Biochemist: The target is the preprotein translocase subunit SecB from Eubacteriales: MNINEIVKFPNQLIHVETTHVKSEKSGKLKHNEFNIEAHVEGEILDKNNGKSIITIKVSNDEYYIEITKAGEFKFEQQIEDEKEAKLFLEVQGVRILWSYVREDIYSISAKMLPHPIMIPTIDVLQTIKKAQ

The starting nanobody, numbered sequentially along its chain, is: QVQLVESGGGLVQAGGSLRLSCTASGRTLSNYIVAWFRQAPGKERDRVSAISYDGSSTWYHDSVKGRFTISRDNAKNTVYLQMNSLKPEDTAVYYCAAGIINSKSNENFYGYWGQGTQVTVSS

Predicted complex (target, then binder):
């Protein structure tokens, strides 16, 4: 294996931005248990570009942290099937942007809670297989 | 494991109302996003509505906004879909589904599914 060469995916994440940050602390109770929920969607921008949008909220009765990341993807080949492209963008939103939000939650929680929160890494393929 | 059971489907005249219920057993729904999907004959299954685990956020398909309302009662372990001003195009099998990822287009992110309940809207 030549470690000095990489093989790129045909659809590349070319831009990431944070569009929403909201966090609040209201209690001192437990800090080790929390709920995670996420909302993911894909948008077609033009023939070769799409946007993946993920919002992740971690919360319990003591606090919440809610982050939205938007990632712009450039498609090597023109998008011909918009539904298929949106499904791809939703999967990439979870596969790639989850880690960006994971870092944000760690950083924000380190500032507001006694211990930082590390949400789990996600196995996207197994998560999808569990549904079917 | 979460086991979901839908109820409240049936036959209704256009302009009428129905309330669907989704009740869980085995585990509490209070940790999950719940969504309603529907599938008309010959069509793909689409997400109709979703509600966050604590009810603080809701989502609706554009075709049902203003007519359908999703709600939850975590003490009863139940999620509701109130369907008002029903139209023949609302005719479908309605499914409830639960998970921690609310996917707009990819139903495979929902790990738990009910068996479905038929809603028929006559003209």
């Amino acid at each position: 294996m030549n470690i000095n060469e990489i093989v790129k995916f045909p659809n590349q994440l070319i831009h990431v931005e944070t569009t929403h940050v909201k966090s609040e602390k209201s209690g001192k109770l437990k800090h080790n248990e929390f709920n995670i929920e996420a909302h993911v969607e894909g948008e077609i921008l033009d023939k070769n570009n799409g946007k993946s949008i993920i919002t992740i909220k971690v919360s319990n009765d003591e606090y919440y942290i809610e982050i939205t990341k938007a990632g712009e993807f450039k498609f090597e080949q023109q998008i011909e099937d918009e539904k298929e492209a949106k499904l791809f963008l939703e999967v990439q939103g979870v596969r790639i942007l989850w880690s960006y939000v994971r870092e944000d939650i760690y950083s924000i929680s380190a500032k507001m809670l006694p211990h930082p929160i590390m949400i789990p890494t996600i196995d996207v393929l197994q998560t999808i297989k569990k549904a079917q | 494991q979460v086991q979901l059971v839908e109820s409240g489907g049936g036959l209704v005249q256009a302009g009428g109302s129905l309330r669907l219920s989704c009740t869980a057993s085995g585990r509490t729904l209070s940790n999950y996003i719940v969504a309603w999907f529907r599938q008309a004959p010959g069509k793909e299954r689409d997400r109709v509505s979703a509600i966050s685990y604590d009810g603080s956020s809701t989502w609706y398909h554009d075709s049902v906004k203003g007519r359908f309302t999703i709600s939850r009662d975590n003490a009863k372990n139940t999620v509701y879909l109130q369907m008002n001003s029903l139209k023949p195009e609302d005719t479908a099998v309605y499914y409830c589904a639960a998970g921690i990822i609310n996917s707009k287009s990819n139903e495979n992110f929902y790990g738990y599914w009910g068996q479905g309940t038929q809603v028929t809207v006559s003209s």

Structural biologist: All structures and binding effects here are inferred by computation rather than measured.

Biochemist: What happens with lysine in place of Asn102 and methionine in place of Ser105, in the nanobody's CDR3?

Structural biologist: Asn102 pairs its backbone with the target's Ala38 and Val40 and hydrogen-bonds to His39, while Ser105 hydrogen-bonds to target Glu90. The variant is predicted to bind far more weakly, with no reliable placement on the target. Longer side chains may crowd this polar contact, though either change could be responsible.

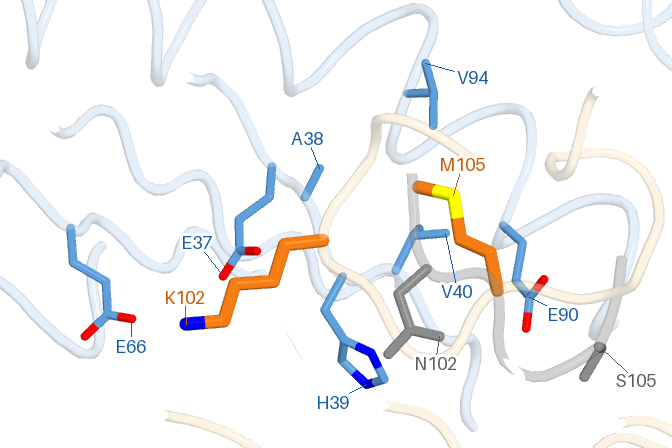
Lysine in place of Asn102 and methionine in place of Ser105, overlaid on the starting pose near His39 and Glu90, with old side chains gray, new ones orange and target residues blue. Each close-up shows one of several predicted models, with close polar atoms joined by dashes; the text follows the consensus of the predictions, so the two can differ.

Biochemist: How about leucine in place of Asn31 in CDR1, with valine in place of Asn108 in CDR3?

Structural biologist: Asn31 grazes the target's Asn35, and Asn108 rests against its Ile128. Together the changes are predicted to weaken binding greatly. No dependable pose emerges, and the old contacts don't explain why.

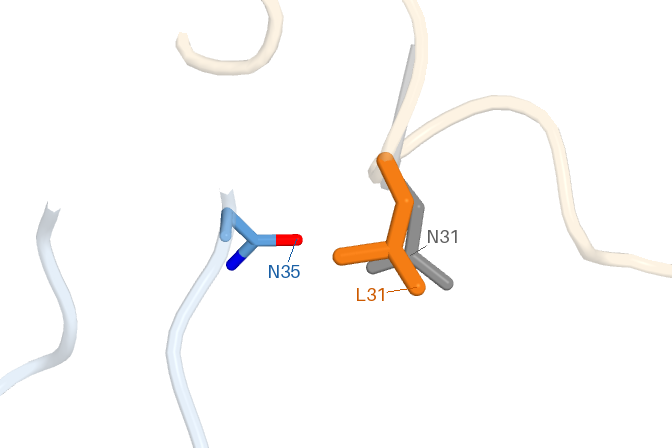
Leucine in place of Asn31, overlaid near target Asn35.

Biochemist: And valine in place of Ile101 with glycine in place of Ser103, both in CDR3?

Structural biologist: Ile101 packs against the target's Ala38 and Val94, and Ser103 hydrogen-bonds to its Glu90. By the model, this variant is much less likely to bind. Its position is uncertain; less hydrophobic contact or a floppier loop could be the cause.

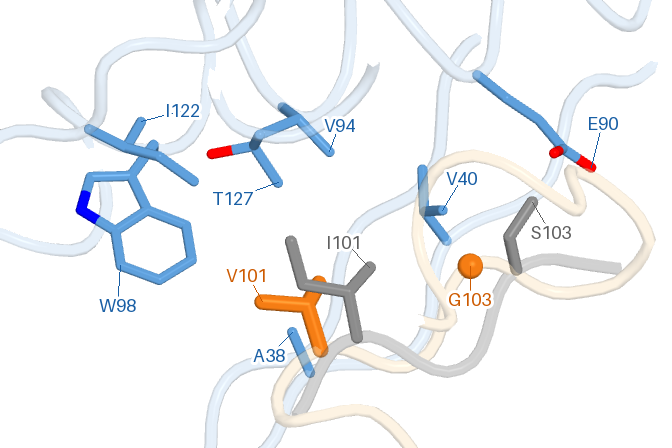
Valine in place of Ile101 and glycine in place of Ser103, overlaid near target Ala38, Glu90 and Val94.

Biochemist: What does tryptophan in place of Asn108 do alone?

Structural biologist: It replaces the small polar group beside target Ile128, and is predicted to be very harmful. There is no trustworthy pose. Perhaps the loop, as it stands in this template, cannot accommodate the ring.

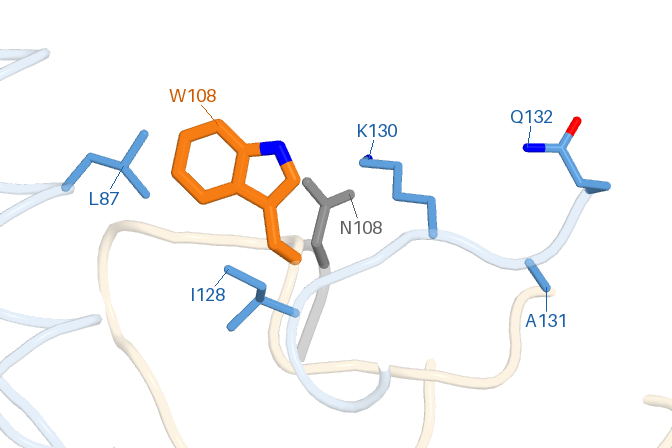
Tryptophan in place of Asn108, near target Leu87, Ile128 and Ala131.

Biochemist: What about valine in place of Ile100, in CDR3?

Structural biologist: Ile100 forms a backbone-to-backbone hydrogen bond with target Ala38. Much weaker binding is predicted, without a convincing pose. Valine could make the same bond, so that contact doesn't account for the result.

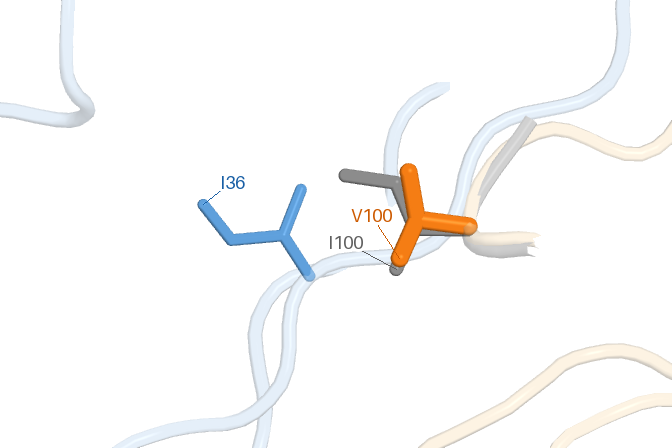
Valine in place of Ile100, overlaid near target Ile36.

Biochemist: Further along CDR3, what about tyrosine in place of Gly111 and tryptophan in place of Tyr112?

Structural biologist: Gly111 brushes the target's Lys130 and Ala131, and Tyr112 has no consistent partner there. The pair is predicted to weaken binding sharply, leaving the placement unresolved. Glycine permits backbone shapes that other residues resist, so the loop's fold may suffer.

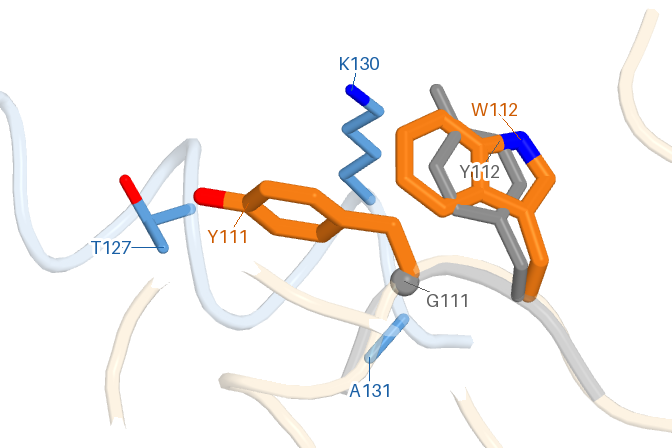
Tyrosine in place of Gly111 and tryptophan in place of Tyr112, overlaid near target Lys130 and Ala131.

Biochemist: Suppose we have glutamate in place of Asp54 in CDR2 and valine in place of Tyr110 in CDR3?

Structural biologist: Asp54 forms a salt bridge with target Lys57, and Tyr110 just reaches target Ala131. This variant is predicted to bind far more weakly, and no firm pose results. Glutamate keeps the charge, so its extra length or the missing aromatic ring may matter.

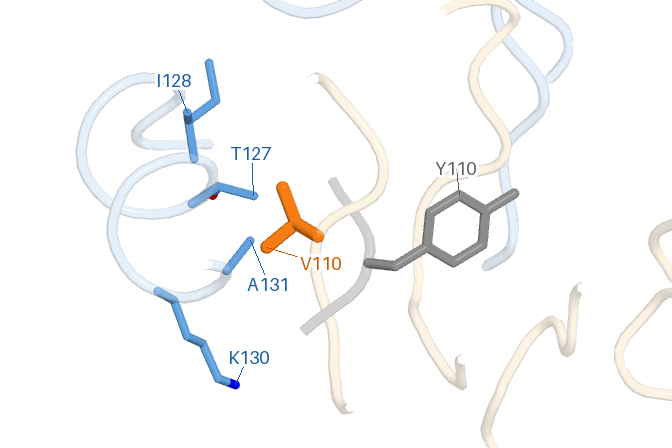
Valine in place of Tyr110, overlaid near target Ile128 and Ala131.

Biochemist: And alanine in place of Ser105?

Structural biologist: Ser105 hydrogen-bonds to target Glu90 through both backbone and side chain. The change is predicted to be harmless, with no clear gain, so the template stays. Alanine keeps the backbone bond and packs against Glu90, suggesting that the hydroxyl is dispensable.

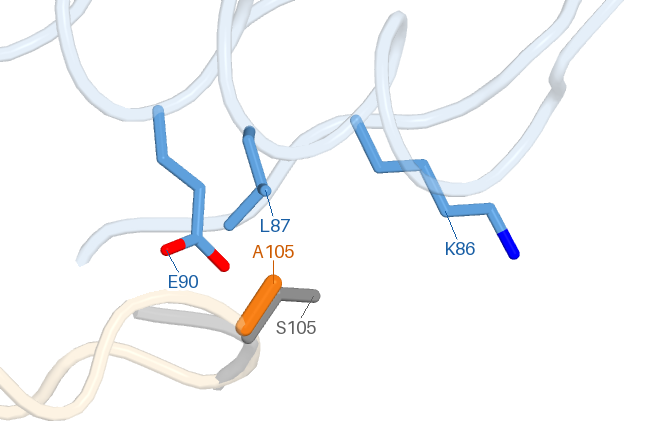
Alanine in place of Ser105, near target Lys86, Leu87 and Glu90.

Biochemist: What comes of lysine in place of Ile33 in CDR1, with methionine in place of Asn108?

Structural biologist: Ile33 lies against the target's Glu37, and Asn108 against its Ile128. The model makes this variant much less likely to bind. Lysine might seem suited to glutamate, and methionine to isoleucine, but no credible pose supports either pairing.

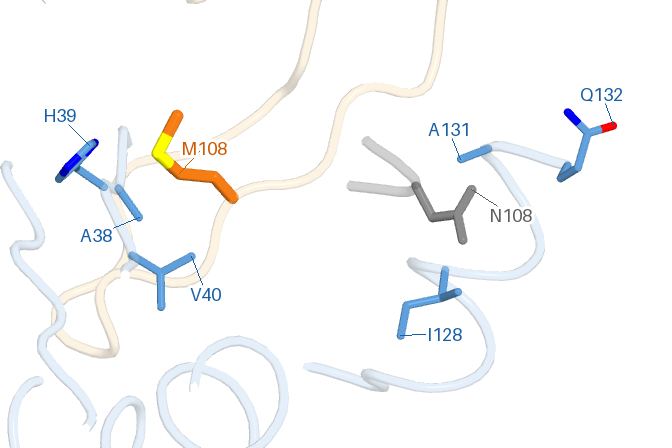
Methionine in place of Asn108, overlaid near target Ile128 and Ala131.

Biochemist: How does phenylalanine in place of Ile100 fare?

Structural biologist: This is again the residue whose backbone pairs with target Ala38. The change is predicted to be very harmful, and the pose is unreliable. With both smaller and larger replacements faring badly, isoleucine's particular shape may support the loop.

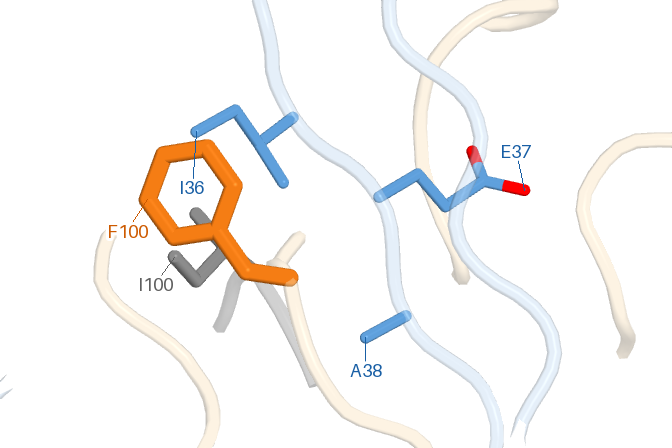
Phenylalanine in place of Ile100, near target Ile36, Glu37 and Ala38.

Biochemist: What about glutamate in place of Asp54 with leucine in place of Ser103?

Structural biologist: Asp54 pairs with the target's Lys57, and Ser103 with its Glu90. Binding is predicted to weaken greatly, with no settled pose. Leucine, like glycine earlier, lacks serine's hydroxyl, but the glutamate also recurs, so the cause stays ambiguous.

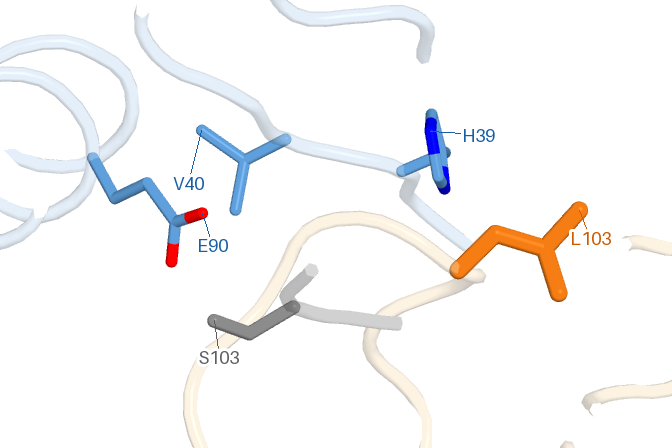
Leucine in place of Ser103, overlaid near target His39, Val40 and Glu90.

Biochemist: And valine in place of Tyr53, in CDR2?

Structural biologist: Tyr53 packs against the target's Asn35 and Glu37, hydrogen-bonds to Ser59, and reaches Glu37 through a backbone hydrogen bond. The variant is predicted to bind more tightly and becomes the template. Valine keeps only the Glu37 contacts. The nanobody's Phe109 gains packing on target Val124, while its Ser56 loses a hydrogen bond to target Lys57. A smaller side chain may let the nanobody settle better against the target strand.

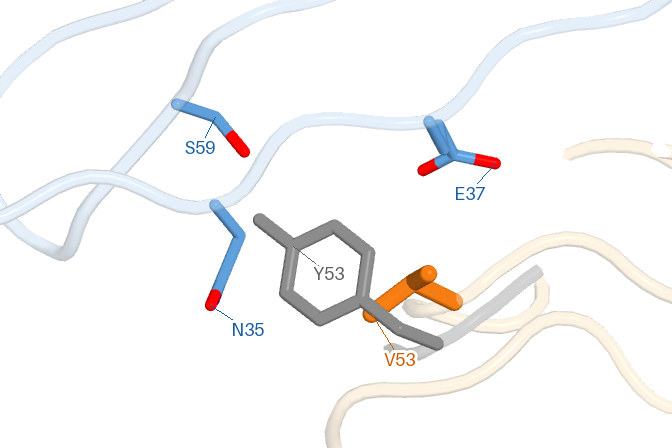
Valine in place of Tyr53, near target Asn35, Glu37 and Ser59.

Biochemist: On that template, what about leucine in place of Ile101 and tyrosine in place of Gly111?

Structural biologist: Ile101 contacts the target's Ala38 and Val94, while Gly111 skims its Ala131. Much weaker binding is predicted, with the placement in doubt. Leucine's different branching may fit poorly, or losing glycine may distort the loop; neither change is isolated.

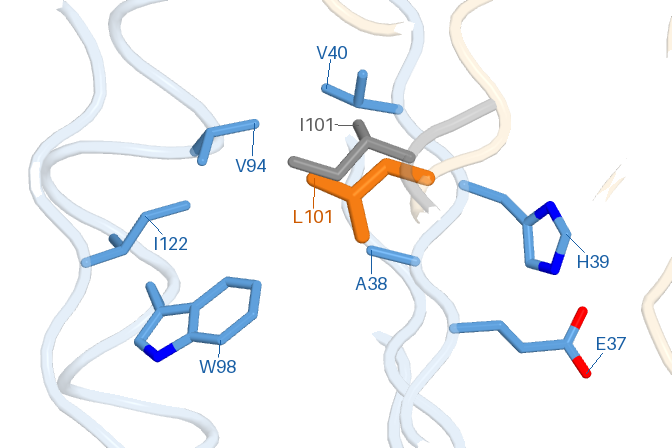
Leucine in place of Ile101, overlaid near target Ala38, Val94 and Trp98.

Biochemist: How about lysine in place of Ser52 in CDR2, with aspartate in place of Asn108?

Structural biologist: Ser52 lightly touches the target's Glu37 and His39. Asn108 packs on target Ile128 and now hydrogen-bonds to Gln132. By the model, this variant is far less likely to bind, and its pose is unclear. Lysine may be too long, or aspartate's charge costly beside a hydrophobic residue.

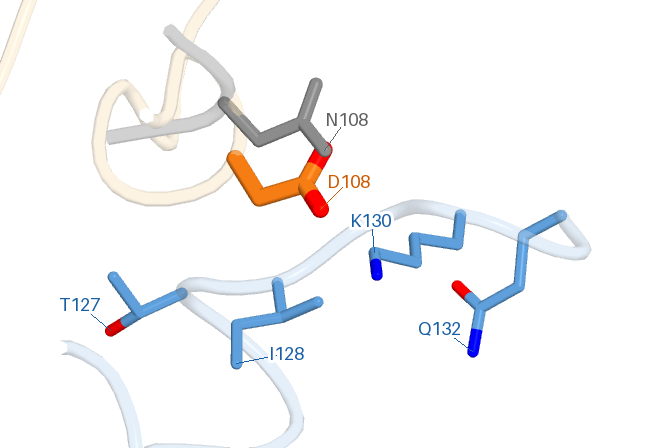
Aspartate in place of Asn108, near target Ile128 and Gln132.

Biochemist: What does proline in place of Lys104 do in CDR3?

Structural biologist: Lys104 has a backbone hydrogen bond with target Val40, plus packing and a salt bridge with Glu41. The change is predicted to strengthen binding, and joins Val53 in the template. Proline gives up that hydrogen bond and salt bridge, and packs against target Glu90. The nanobody's Phe109 gains contact with target Thr127, while its Ile101 loses Ala38 and its Asn106 loses a backbone bond to Glu90. Proline may stiffen the loop in a suitable shape, outweighing those losses.

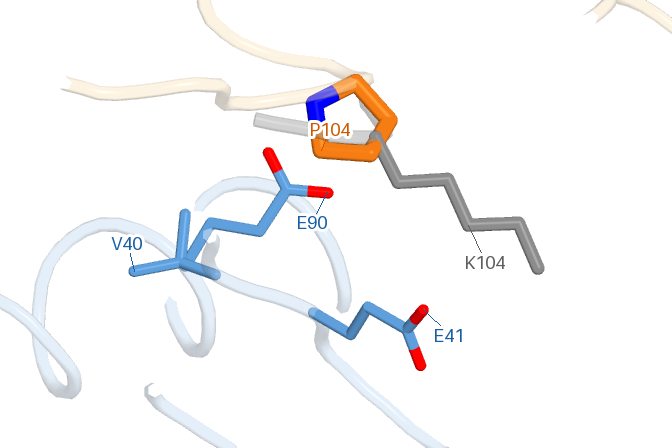
Proline in place of Lys104, near target Val40, Glu41 and Glu90.

Biochemist: And tryptophan in place of both Asn108 and Phe109?

Structural biologist: Asn108 touches target Ile128, and Phe109 packs on the target's Val91, Val94, Thr127 and Ile128. The pair is predicted to be helpful and is carried forward. Trp108 covers the target's Leu87, Val91, Ile128 and Ala131, while Trp109 covers Val91, Val94, Val124 and Thr127. Elsewhere, the nanobody's Ser103 gains packing on target Val40, and its Asn102 trades packing on His39 for a backbone hydrogen bond. Its Ile33 loses contact with His39, and its Asp54 nears the like-charged target Glu37.

The rings probably bury more of the largely hydrophobic helical surface. Since Trp108 alone is predicted to be very harmful in the starting design, any benefit from it seems to depend on Trp109, Val53 or Pro104.

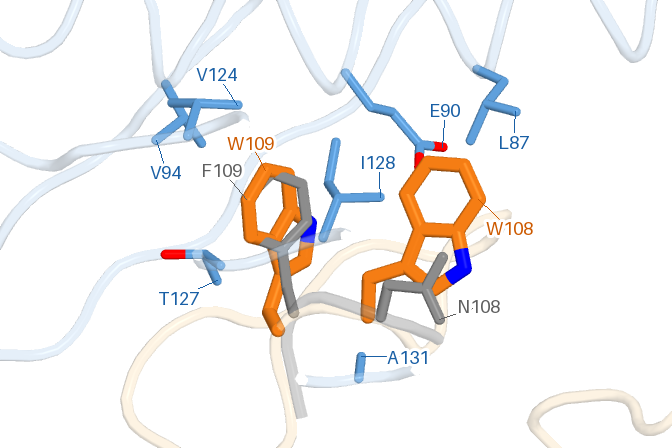
Tryptophan in place of Asn108 and Phe109, near target Leu87, Val94, Val124 and Ile128.

Biochemist: Which design comes out best overall?

Structural biologist: The one combining Val53, Pro104, Trp108 and Trp109, which has a confidently modelled interface and is predicted to bind far more tightly than the start: QVQLVESGGGLVQAGGSLRLSCTASGRTLSNYIVAWFRQAPGKERDRVSAISVDGSSTWYHDSVKGRFTISRDNAKNTVYLQMNSLKPEDTAVYYCAAGIINSPSNEWWYGYWGQGTQVTVSS

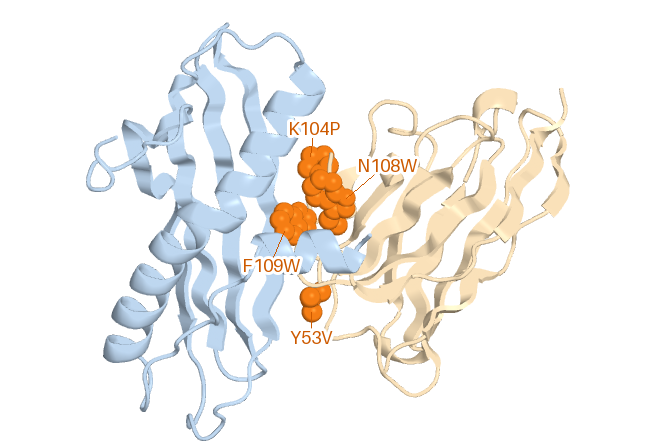
The final complex, with the target pale blue, the nanobody pale orange and changed side chains as orange spheres.

Biochemist: What does this target want from a binder?

Structural biologist: The predictions favor a CDR3 that pairs with the target's strand while covering its helices. The nanobody's Ile100 and Asn102 supply backbone bonds to target Ala38 and Val40, and its Ile101 packs against Val94 and Trp98. Small residues at binder positions 103 and 105 face target Glu90, with proline between them and alanine tolerated at 105. Tryptophans together at 108 and 109 cover the helical patch. Around this core, compact Val53 suits target Glu37, and the nanobody's Asp54 and framework Glu44 form salt bridges with target Lys57 and Lys83.

The predictions argue against resizing Ile100 or adding Trp108 alone to the starting design. They also suggest caution about replacing the nanobody's Asp54, Ile101, Asn102, Ser103 or Gly111, although that evidence comes only from paired changes.